# Reshaping a Two-Helix Minibinder for a SiaC Family Protein

The target is a SiaC family regulatory phosphoprotein domain-containing protein from Bacteroidota; the sequence used here may be one domain of it.

Target sequence: MGYLKIDATEDSPEVLLDADLSIFQIMGNSTPEDVNQVYKPIIDWLETDGSHLDHCQCKLFFRYLSSSSHHMVFNMLRKLNSMHNRGRKLTIEWAYENIDDDMLRLGLDFSSILEIPFEFSPRN

The starting design was a minibinder of 68 residues with two helices that contact the target.

Starting binder sequence: PESKEERLEKKLKVIERLLKFLIENAGDEGPSEETREEVKFYLEVIIYIIEEEIEDEEEERRRRRRRR

In silico complex, binder last:
């Protein structure tokens, strides 16, 4: 019951969530016309079927994020951060293409703002 | 391990960079929707940081009064 899978499209990332297996993975491009259609299911999952997520390295790899996606990603991270601050053993793996300085900077900014631990993973 | 002062310095550097971006874009005539969304995001991040630091300061003041 703590399982959610959404296939990637040209404009939206692949999403694989399983609270029972401690899996939280989001990967791909995020340039949707309506960012809520991508991120609201994930945030709702964290509040309902996935609310027992624990002992999990949450893996995020965005090849591109539209400006409207930045806000929704921040909101998702704040939720994970809140769960971490309440005692869950959660971390973030922020993967980024090696040449993408802007994506690295965004992850570093989030890491400096939030308490949840970040690990940075460059990709070739 | 990172000290409290080092964490605060990093947060202030984020705020400084975001404010500089906002100033550089303040004179733009007819900004795109993408630019408006980026400005909104930066302002929300800045507000979040400020609210967190205010709450931390209020909590520290309550702790100091209890010790007396």
């Amino acid at each position: 019951m703590g399982y959610l899978k959404i296939d990637a499209t040209e404009d939206s990332p692949e999403v694989l969530l399983d609270a029972d297996l401690s899996i939280f993975q989001i990967m791909g491009n995020s340039t949707p016309e309506d960012v809520n259609q991508v991120y609201k299911p994930i945030i709702d999952w964290l509040e309902t079927d996935g609310s027992h997520l624990d002992h999990c390295q949450c893996k995020l790899f965005f090849r591109y994020l539209s400006s409207s996606s930045h806000h929704m990603v921040f909101n998702m991270l704040r939720k994970l951060n809140s769960m971490h601050n309440r005692g869950r053993k959660l971390t973030i793996e922020w993967a980024y293409e090696n040449i993408d300085d802007d994506m690295l900077r965004l992850g570093l900014d989030f890491s400096s703002i939030l308490e949840i631990p970040f690990e940075f993973s460059p990709r070739n | 391990p990172e000290s409290k002062e080092e964490r605060l310095e990093k947060k202030l550097k984020v705020i400084e960079r975001l404010l500089k971006f906002l100033i550089e874009n303040a004179g733009d005539e007819g900004p795109s929707e993408e630019t408006r969304e980026e400005v909104k995001f930066y302002l929300e991040v800045i507000i979040y940081i400020i609210e967190e630091e205010i709450e931390d300061e209020e909590e520290e003041r309550r702790r100091r009064r209890r010790r007396r």

No binding was measured: the structures and the effects described here are all outputs of a prediction model.

In the modelled complex, the binder lay against target helix residues between Ser67 and Asn81 and between Arg105 and Ile113, and reached the loop residues Leu114 and Glu115. The greasy core came mostly from the binder's second helix. Its Phe41 sat among target residues His70, His71, Phe74, Leu106 and Phe110, while Val45, Tyr48 and Ile49 covered Phe74, Ile113 and their neighbors. Polar contacts surrounded this core. On the first helix, binder Arg17 formed a salt bridge with target Asp109, despite having the like-charged target Arg105 close by. On the second, binder Glu44 hydrogen-bonded to target His71.

Each candidate below was built on the running best at that point and compared with it.

## 1. Val14Ile with Lys40Asp

This candidate carried two edits. Val14, on the first binder helix, lay against target Asp109 and Ile113. Lys40, on the second helix, had no steady contact with the target. Val14Ile added a little hydrophobic bulk, and Lys40Asp reversed a charge.

Together, the edits were predicted to strengthen binding, and both were carried forward. Ile14 kept the same two neighbors, and Asp40 still touched nothing steadily. A larger greasy side chain beside target Ile113 may have helped, but the edits were never separated, so neither can be given the credit.

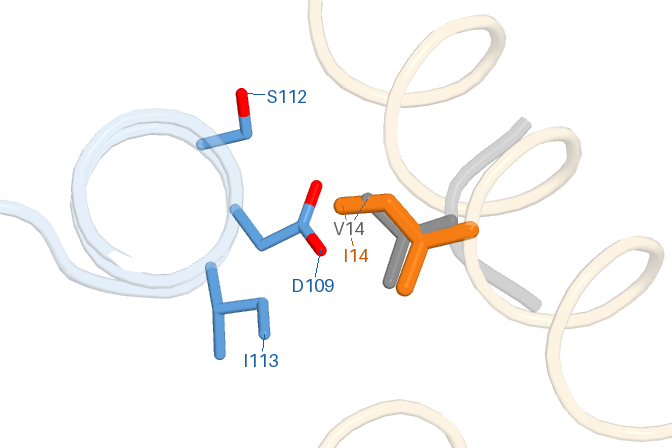
Close-up of Val14Ile with the old side chain in gray, the new one in orange, and target residues Asp109, Ser112 and Ile113 in blue. Each close-up shows one of several predicted models, with close polar atoms joined by dashes; some don't hold up in repeat predictions, and the text doesn't count them.

## 2. Lys11Arg

Lys11, on the first helix, made only slight contact with target Ser112 and Ile113. Lys11Arg kept the positive charge on a larger head group.

The edit was predicted to weaken binding, so Lys11 stayed. Yet the model showed more contacts: the Arg11 side chain hydrogen-bonded to the backbone of target Ile113 and formed a salt bridge with target Glu115, as did binder Arg7. These contacts do not explain the result, which is a reminder that a longer list of polar contacts need not mean a better computed complex.

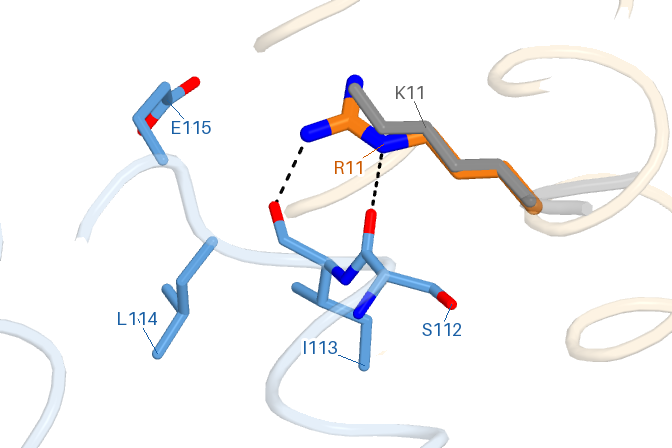
Close-up of Lys11Arg with target residues Ser112, Ile113, Leu114 and Glu115.

## 3. Glu37Asp

Glu37, near the start of the second helix, rested against target Ser67 and Ser68. Glu37Asp kept the negative charge but shortened the side chain.

The edit was predicted to be tolerated, with no clear change in either direction, and Glu37 was retained. Asp37 still reached both serines. The likely reason is that charge and contacts were both preserved.

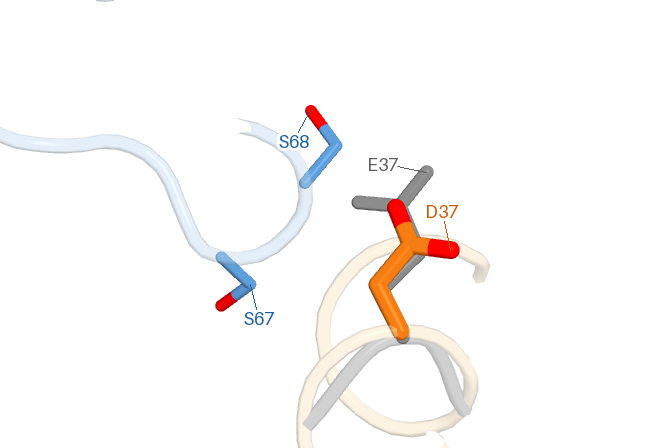
Close-up of Glu37Asp with target residues Ser67 and Ser68.

## 4. Arg17Ile

Arg17, on the first helix, formed a salt bridge with target Asp109 while sitting near target Arg105, a like charge. Arg17Ile replaced the charged side chain with a greasy one, removing both the attraction and the repulsion.

This edit was predicted to be severely damaging, and Arg17 stayed. The model no longer placed the binder on the target with confidence, so no new contacts can be read. The probable cause is the lost salt bridge, since isoleucine cannot pair with the charge on Asp109.

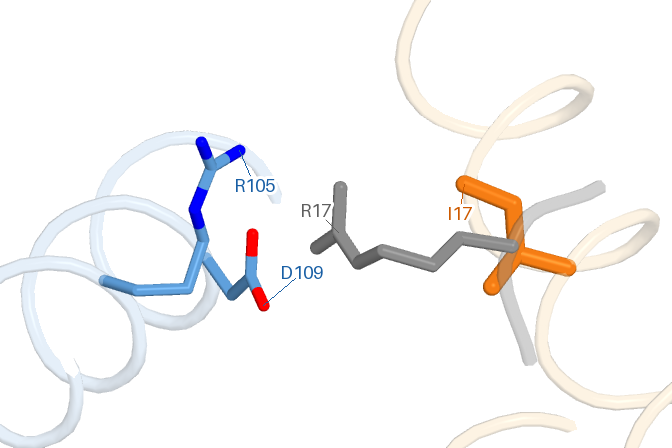
Close-up of Arg17Ile with target residues Arg105 and Asp109.

## 5. Glu38Met

Glu38, on the second helix, only grazed target Ser67. Glu38Met exchanged its negative charge for a flexible, uncharged and largely hydrophobic side chain.

The edit was computed to be favorable, and Met38 joined the running best. The new side chain lay against both Ser67 and His70 of the target. Broader contact from a greasy side chain, at a spot where the glutamate had no charged partner, is a reasonable explanation.

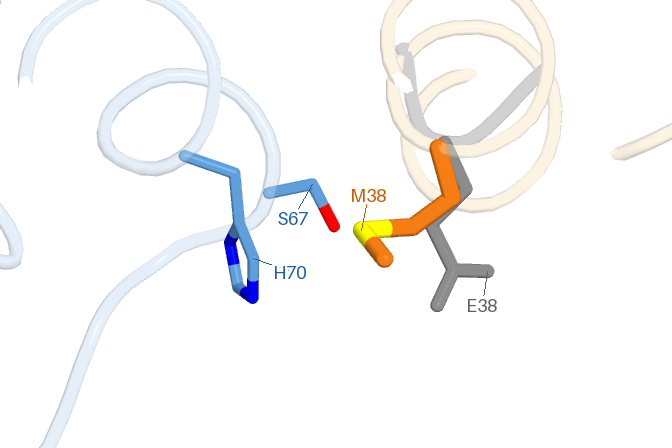
Close-up of Glu38Met with target residues Ser67 and His70.

## 6. Glu44Asp

Glu44, midway along the second helix, had several roles: it hydrogen-bonded to target His71, touched target Phe74 and formed a salt bridge with target Arg78. Glu44Asp kept the charge on a shorter side chain.

Its predicted effect was close to neutral, and Glu44 was kept. Asp44 held the hydrogen bond to His71 and rested against that residue, but lost the contacts with Phe74 and Arg78. The shorter reach probably accounts for those losses; why they cost so little in the prediction is not clear from the contacts.

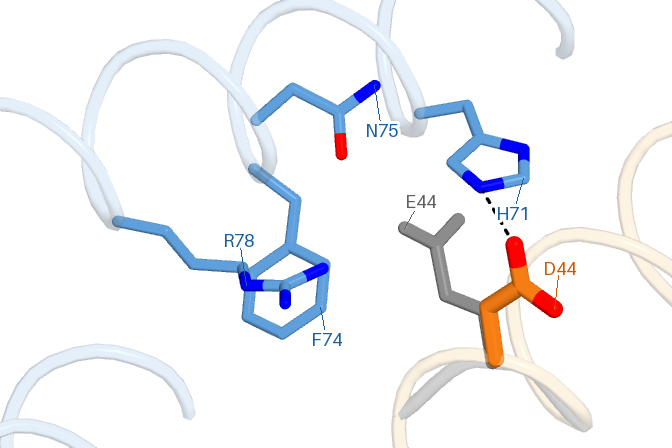
Close-up of Glu44Asp with target residues His71, Phe74, Asn75 and Arg78.

## 7. Phe41Ser

Phe41, on the second helix, was surrounded by target His70, His71, Phe74, Leu106 and Phe110, and its backbone hydrogen-bonded to His71. Phe41Ser replaced the large aromatic ring with a small polar side chain.

The edit was predicted to destabilize the complex strongly, and Phe41 remained. The binder could no longer be placed with confidence, so there were no dependable contacts to compare. Serine is too small and too polar to replace the ring's hydrophobic contacts, which likely explains the loss.

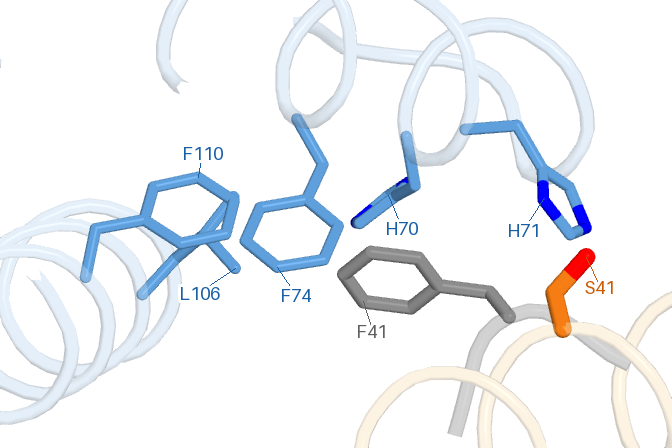
Close-up of Phe41Ser, with the variant laid onto the earlier design's pose, and target residues His70, His71, Phe74, Leu106 and Phe110.

## 8. Ile49Leu

Ile49, further along the second helix, lay against target Ile113. Ile49Leu swapped one hydrophobic side chain for another of the same size, branched at a different point.

Despite that similarity, the edit was computed to be highly unfavorable, and Ile49 stayed. Leu49 made only marginal contact with Ile113. Nearby, binder Val45 gained contact with Ile113, while binder Ile14 lost its contact with target Asp109. The difference in shape may have disturbed the fit, although these modest shifts do not fully account for so large an effect.

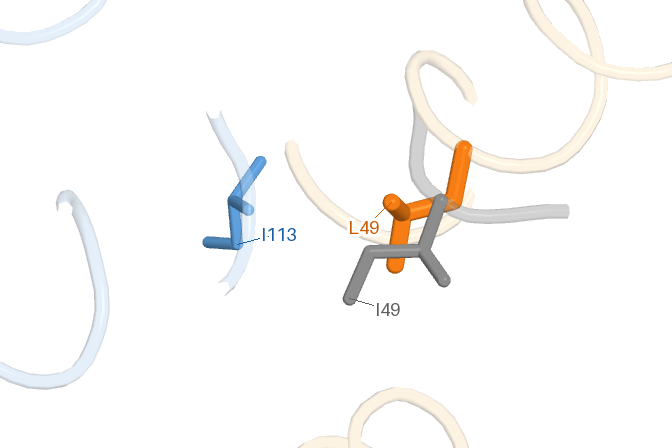
Close-up of Ile49Leu with target residue Ile113.

## 9. Leu18Tyr

Leu18, on the first helix next to Arg17, had no steady contact with the target. Leu18Tyr introduced a larger aromatic side chain carrying a hydroxyl group.

The edit was predicted to be advantageous, and Tyr18 was carried forward. It formed a hydrogen bond with target Asp109, the residue already paired with binder Arg17. That new polar contact, which leucine's side chain cannot make, is the likeliest source of the gain.

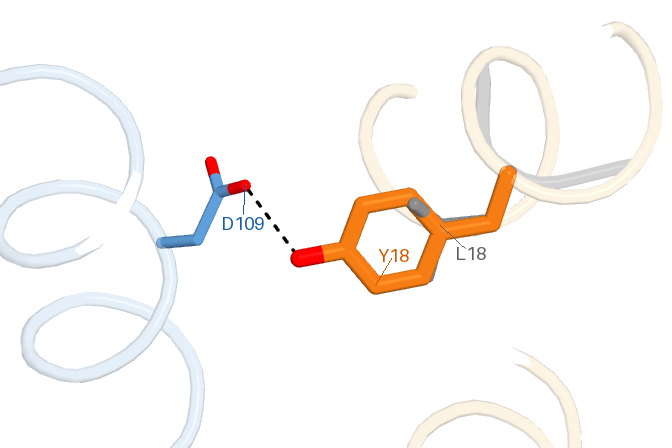
Close-up of Leu18Tyr with target residue Asp109.

## 10. Glu34Asp

Glu34, near the beginning of the second helix, contacted target Ser67 through a hydrogen bond from its own backbone. Glu34Asp shortened the side chain and left the charge unchanged.

Little change in binding was predicted, and Glu34 was kept. Asp34 made the same backbone hydrogen bond to Ser67. Since the contact did not depend on the side chain, a small change there would be expected to matter little.

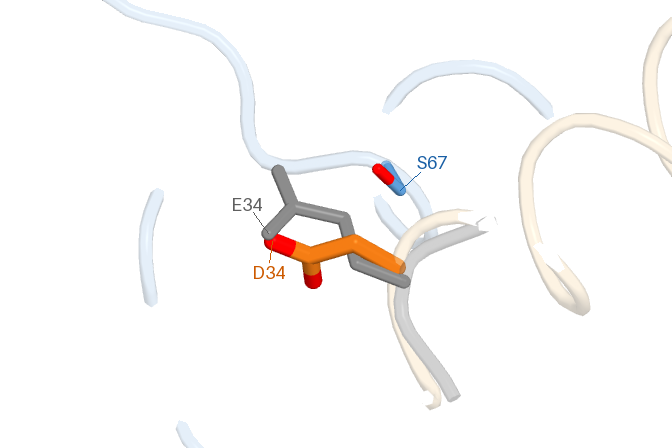
Close-up of Glu34Asp with target residue Ser67.

## 11. Lys10Val

Lys10, on the first helix, rested against target Ser112. Lys10Val replaced a long, positively charged side chain with a short hydrophobic one.

The edit was predicted to be tolerated, neither helping nor hurting noticeably, and Lys10 stayed. Val10 made only fleeting contact with Ser112. Lysine had no charged partner on the target here, so losing its charge may have cost little.

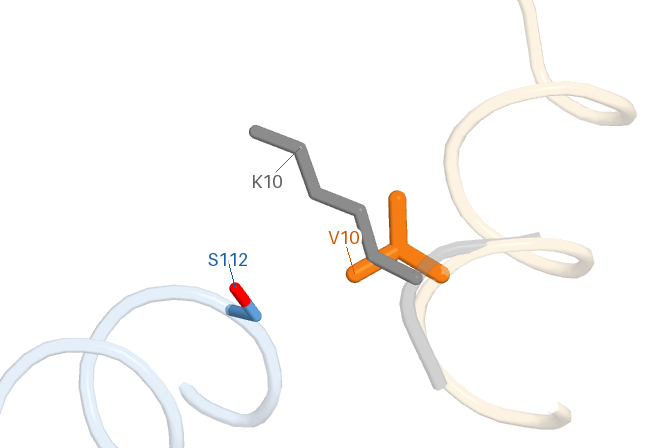
Close-up of Lys10Val with target residue Ser112.

## 12. Glu44Asp, with Tyr18 in Place

The edit from candidate 6 was tried again, now in a binder carrying Tyr18. Glu44 still hydrogen-bonded to target His71, lay against His71 and Phe74, and formed a salt bridge with target Arg78.

Again, the predicted effect was roughly neutral, and Glu44 remained. This time Asp44 kept the hydrogen bond to His71 and the salt bridge with Arg78, losing only the contact with Phe74. The retained negative charge offers a simple reason for the tolerance.

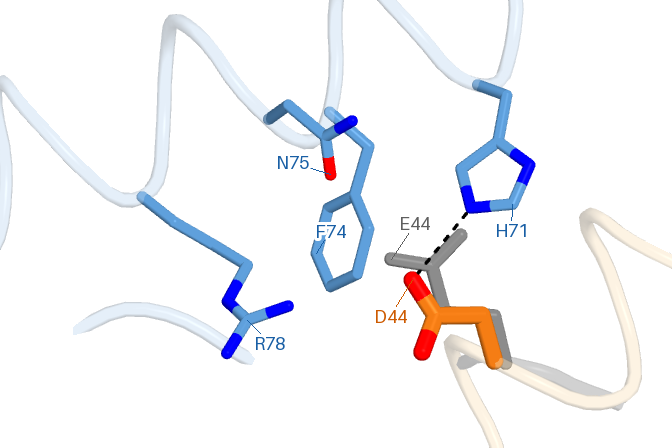
Close-up of Glu44Asp in the Tyr18 background with target residues His71, Phe74, Asn75 and Arg78.

## 13. Glu59Arg

Glu59 lay toward the far end of the second helix, without steady contact with the target. Glu59Arg reversed its charge.

Binding was predicted to be essentially unchanged, and Glu59 stayed. Arg59 also found no steady partner on the target, which fits the lack of effect.

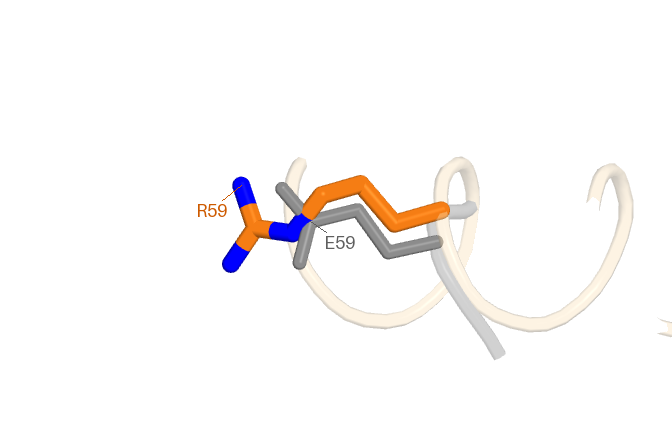
Close-up of Glu59Arg, where no target residue is close enough to be drawn.

## 14. Val39Ile

Val39, on the second helix, had no steady target contact, although its neighbor Met38 did. Val39Ile slightly enlarged a hydrophobic side chain.

The edit was computed to be neutral, and Val39 was retained. Ile39 gained no steady contact either, so the added bulk apparently gave the interface nothing new.

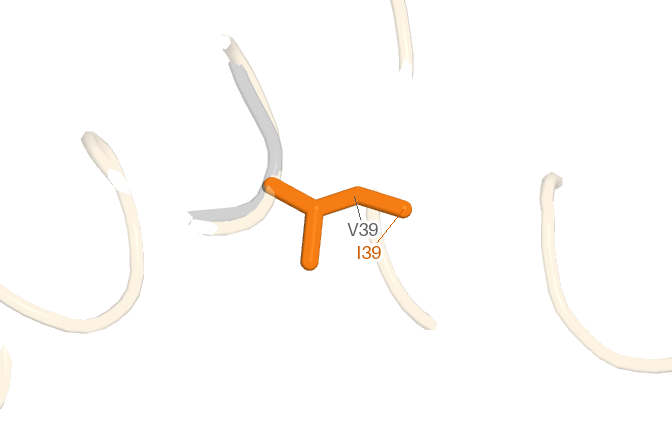
Close-up of Val39Ile, where no target residue is close enough to be drawn.

## 15. Arg63Lys

Arg63 belonged to the run of arginines at the binder's end and had no steady contact with the target. Arg63Lys preserved the positive charge.

No meaningful change in binding was predicted, and Arg63 stayed. Lys63 was likewise without a steady target contact, so a similar charge away from the interface had little opportunity to matter.

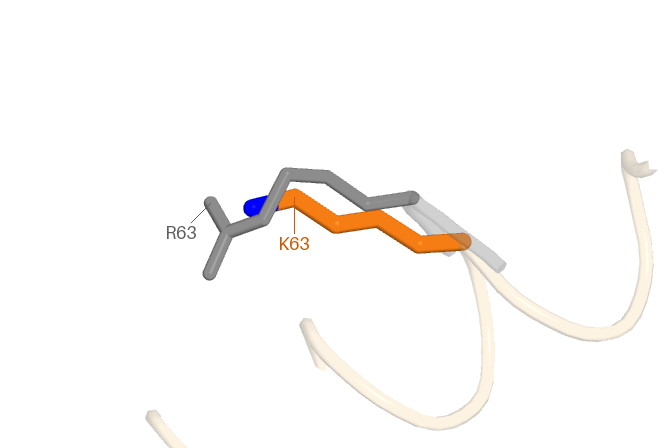
Close-up of Arg63Lys, where no target residue is close enough to be drawn.

## 16. Lys10Ile

Lys10 was still resting against target Ser112. Lys10Ile tested a hydrophobic side chain larger than the valine of candidate 11.

The edit was predicted to be tolerated, with no clear gain or loss, and Lys10 was kept. Ile10, like Val10, made only slight contact with Ser112. The extra bulk seems to have found no useful greasy surface.

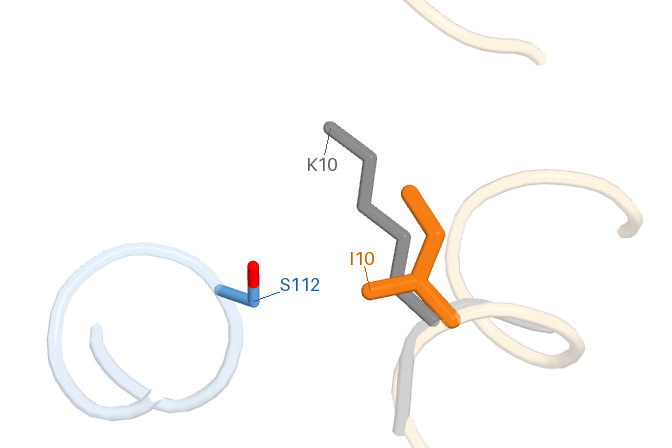
Close-up of Lys10Ile with target residue Ser112.

## The Final Design

The overall best was the binder from candidate 9, carrying Val14Ile, Lys40Asp, Glu38Met and Leu18Tyr. It was predicted to bind far more strongly than the starting design, in a confidently modelled pose.

Final binder sequence: PESKEERLEKKLKIIERYLKFLIENAGDEGPSEETREMVDFYLEVIIYIIEEEIEDEEEERRRRRRRR

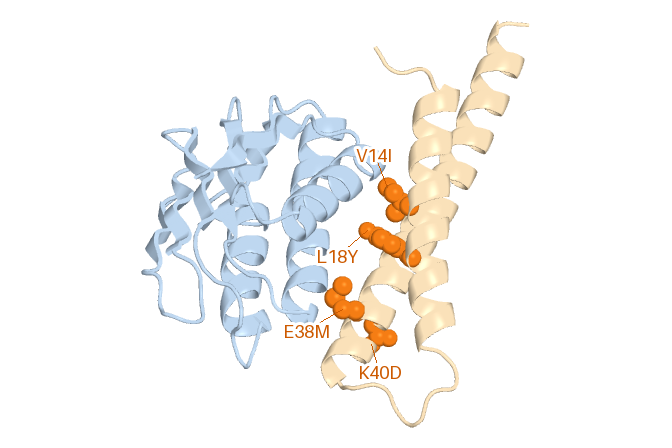
The whole final complex, with the target in pale blue, the binder in pale orange, and the side chains that differ from the start as orange spheres.

## What This Target Wants from a Binder

The predictions favor a large aromatic side chain at binder position 41, filling the space among target His70, His71, Phe74, Leu106 and Phe110; a small polar replacement was severely damaging. They also favor isoleucine at position 49 against target Ile113, where even leucine fared badly. Binder Val45 and Tyr48 extended this greasy surface, but neither was varied.

Target Asp109 calls for partners that can meet its charge. Arginine at position 17 was strongly preferred to isoleucine, and tyrosine at position 18 added a predicted benefit. Near target Ser67 and His70, methionine at position 38 was favored over glutamate. Isoleucine at position 14 is a sensible choice beside Ile113, but its benefit was never separated from that of Asp40.

Positions 34, 37 and 44 accepted either acidic residue; no uncharged side chain was tried there. Position 10 tolerated lysine, valine and isoleucine alike, while the edits tried at positions 39, 59 and 63, away from steady target contact, changed little. At position 11, lysine was preferred to arginine even though arginine made more polar contacts. The predictions therefore favor protecting the hydrophobic core and the pairing with Asp109 first, then adding contacts selectively, without assuming that each new one will help.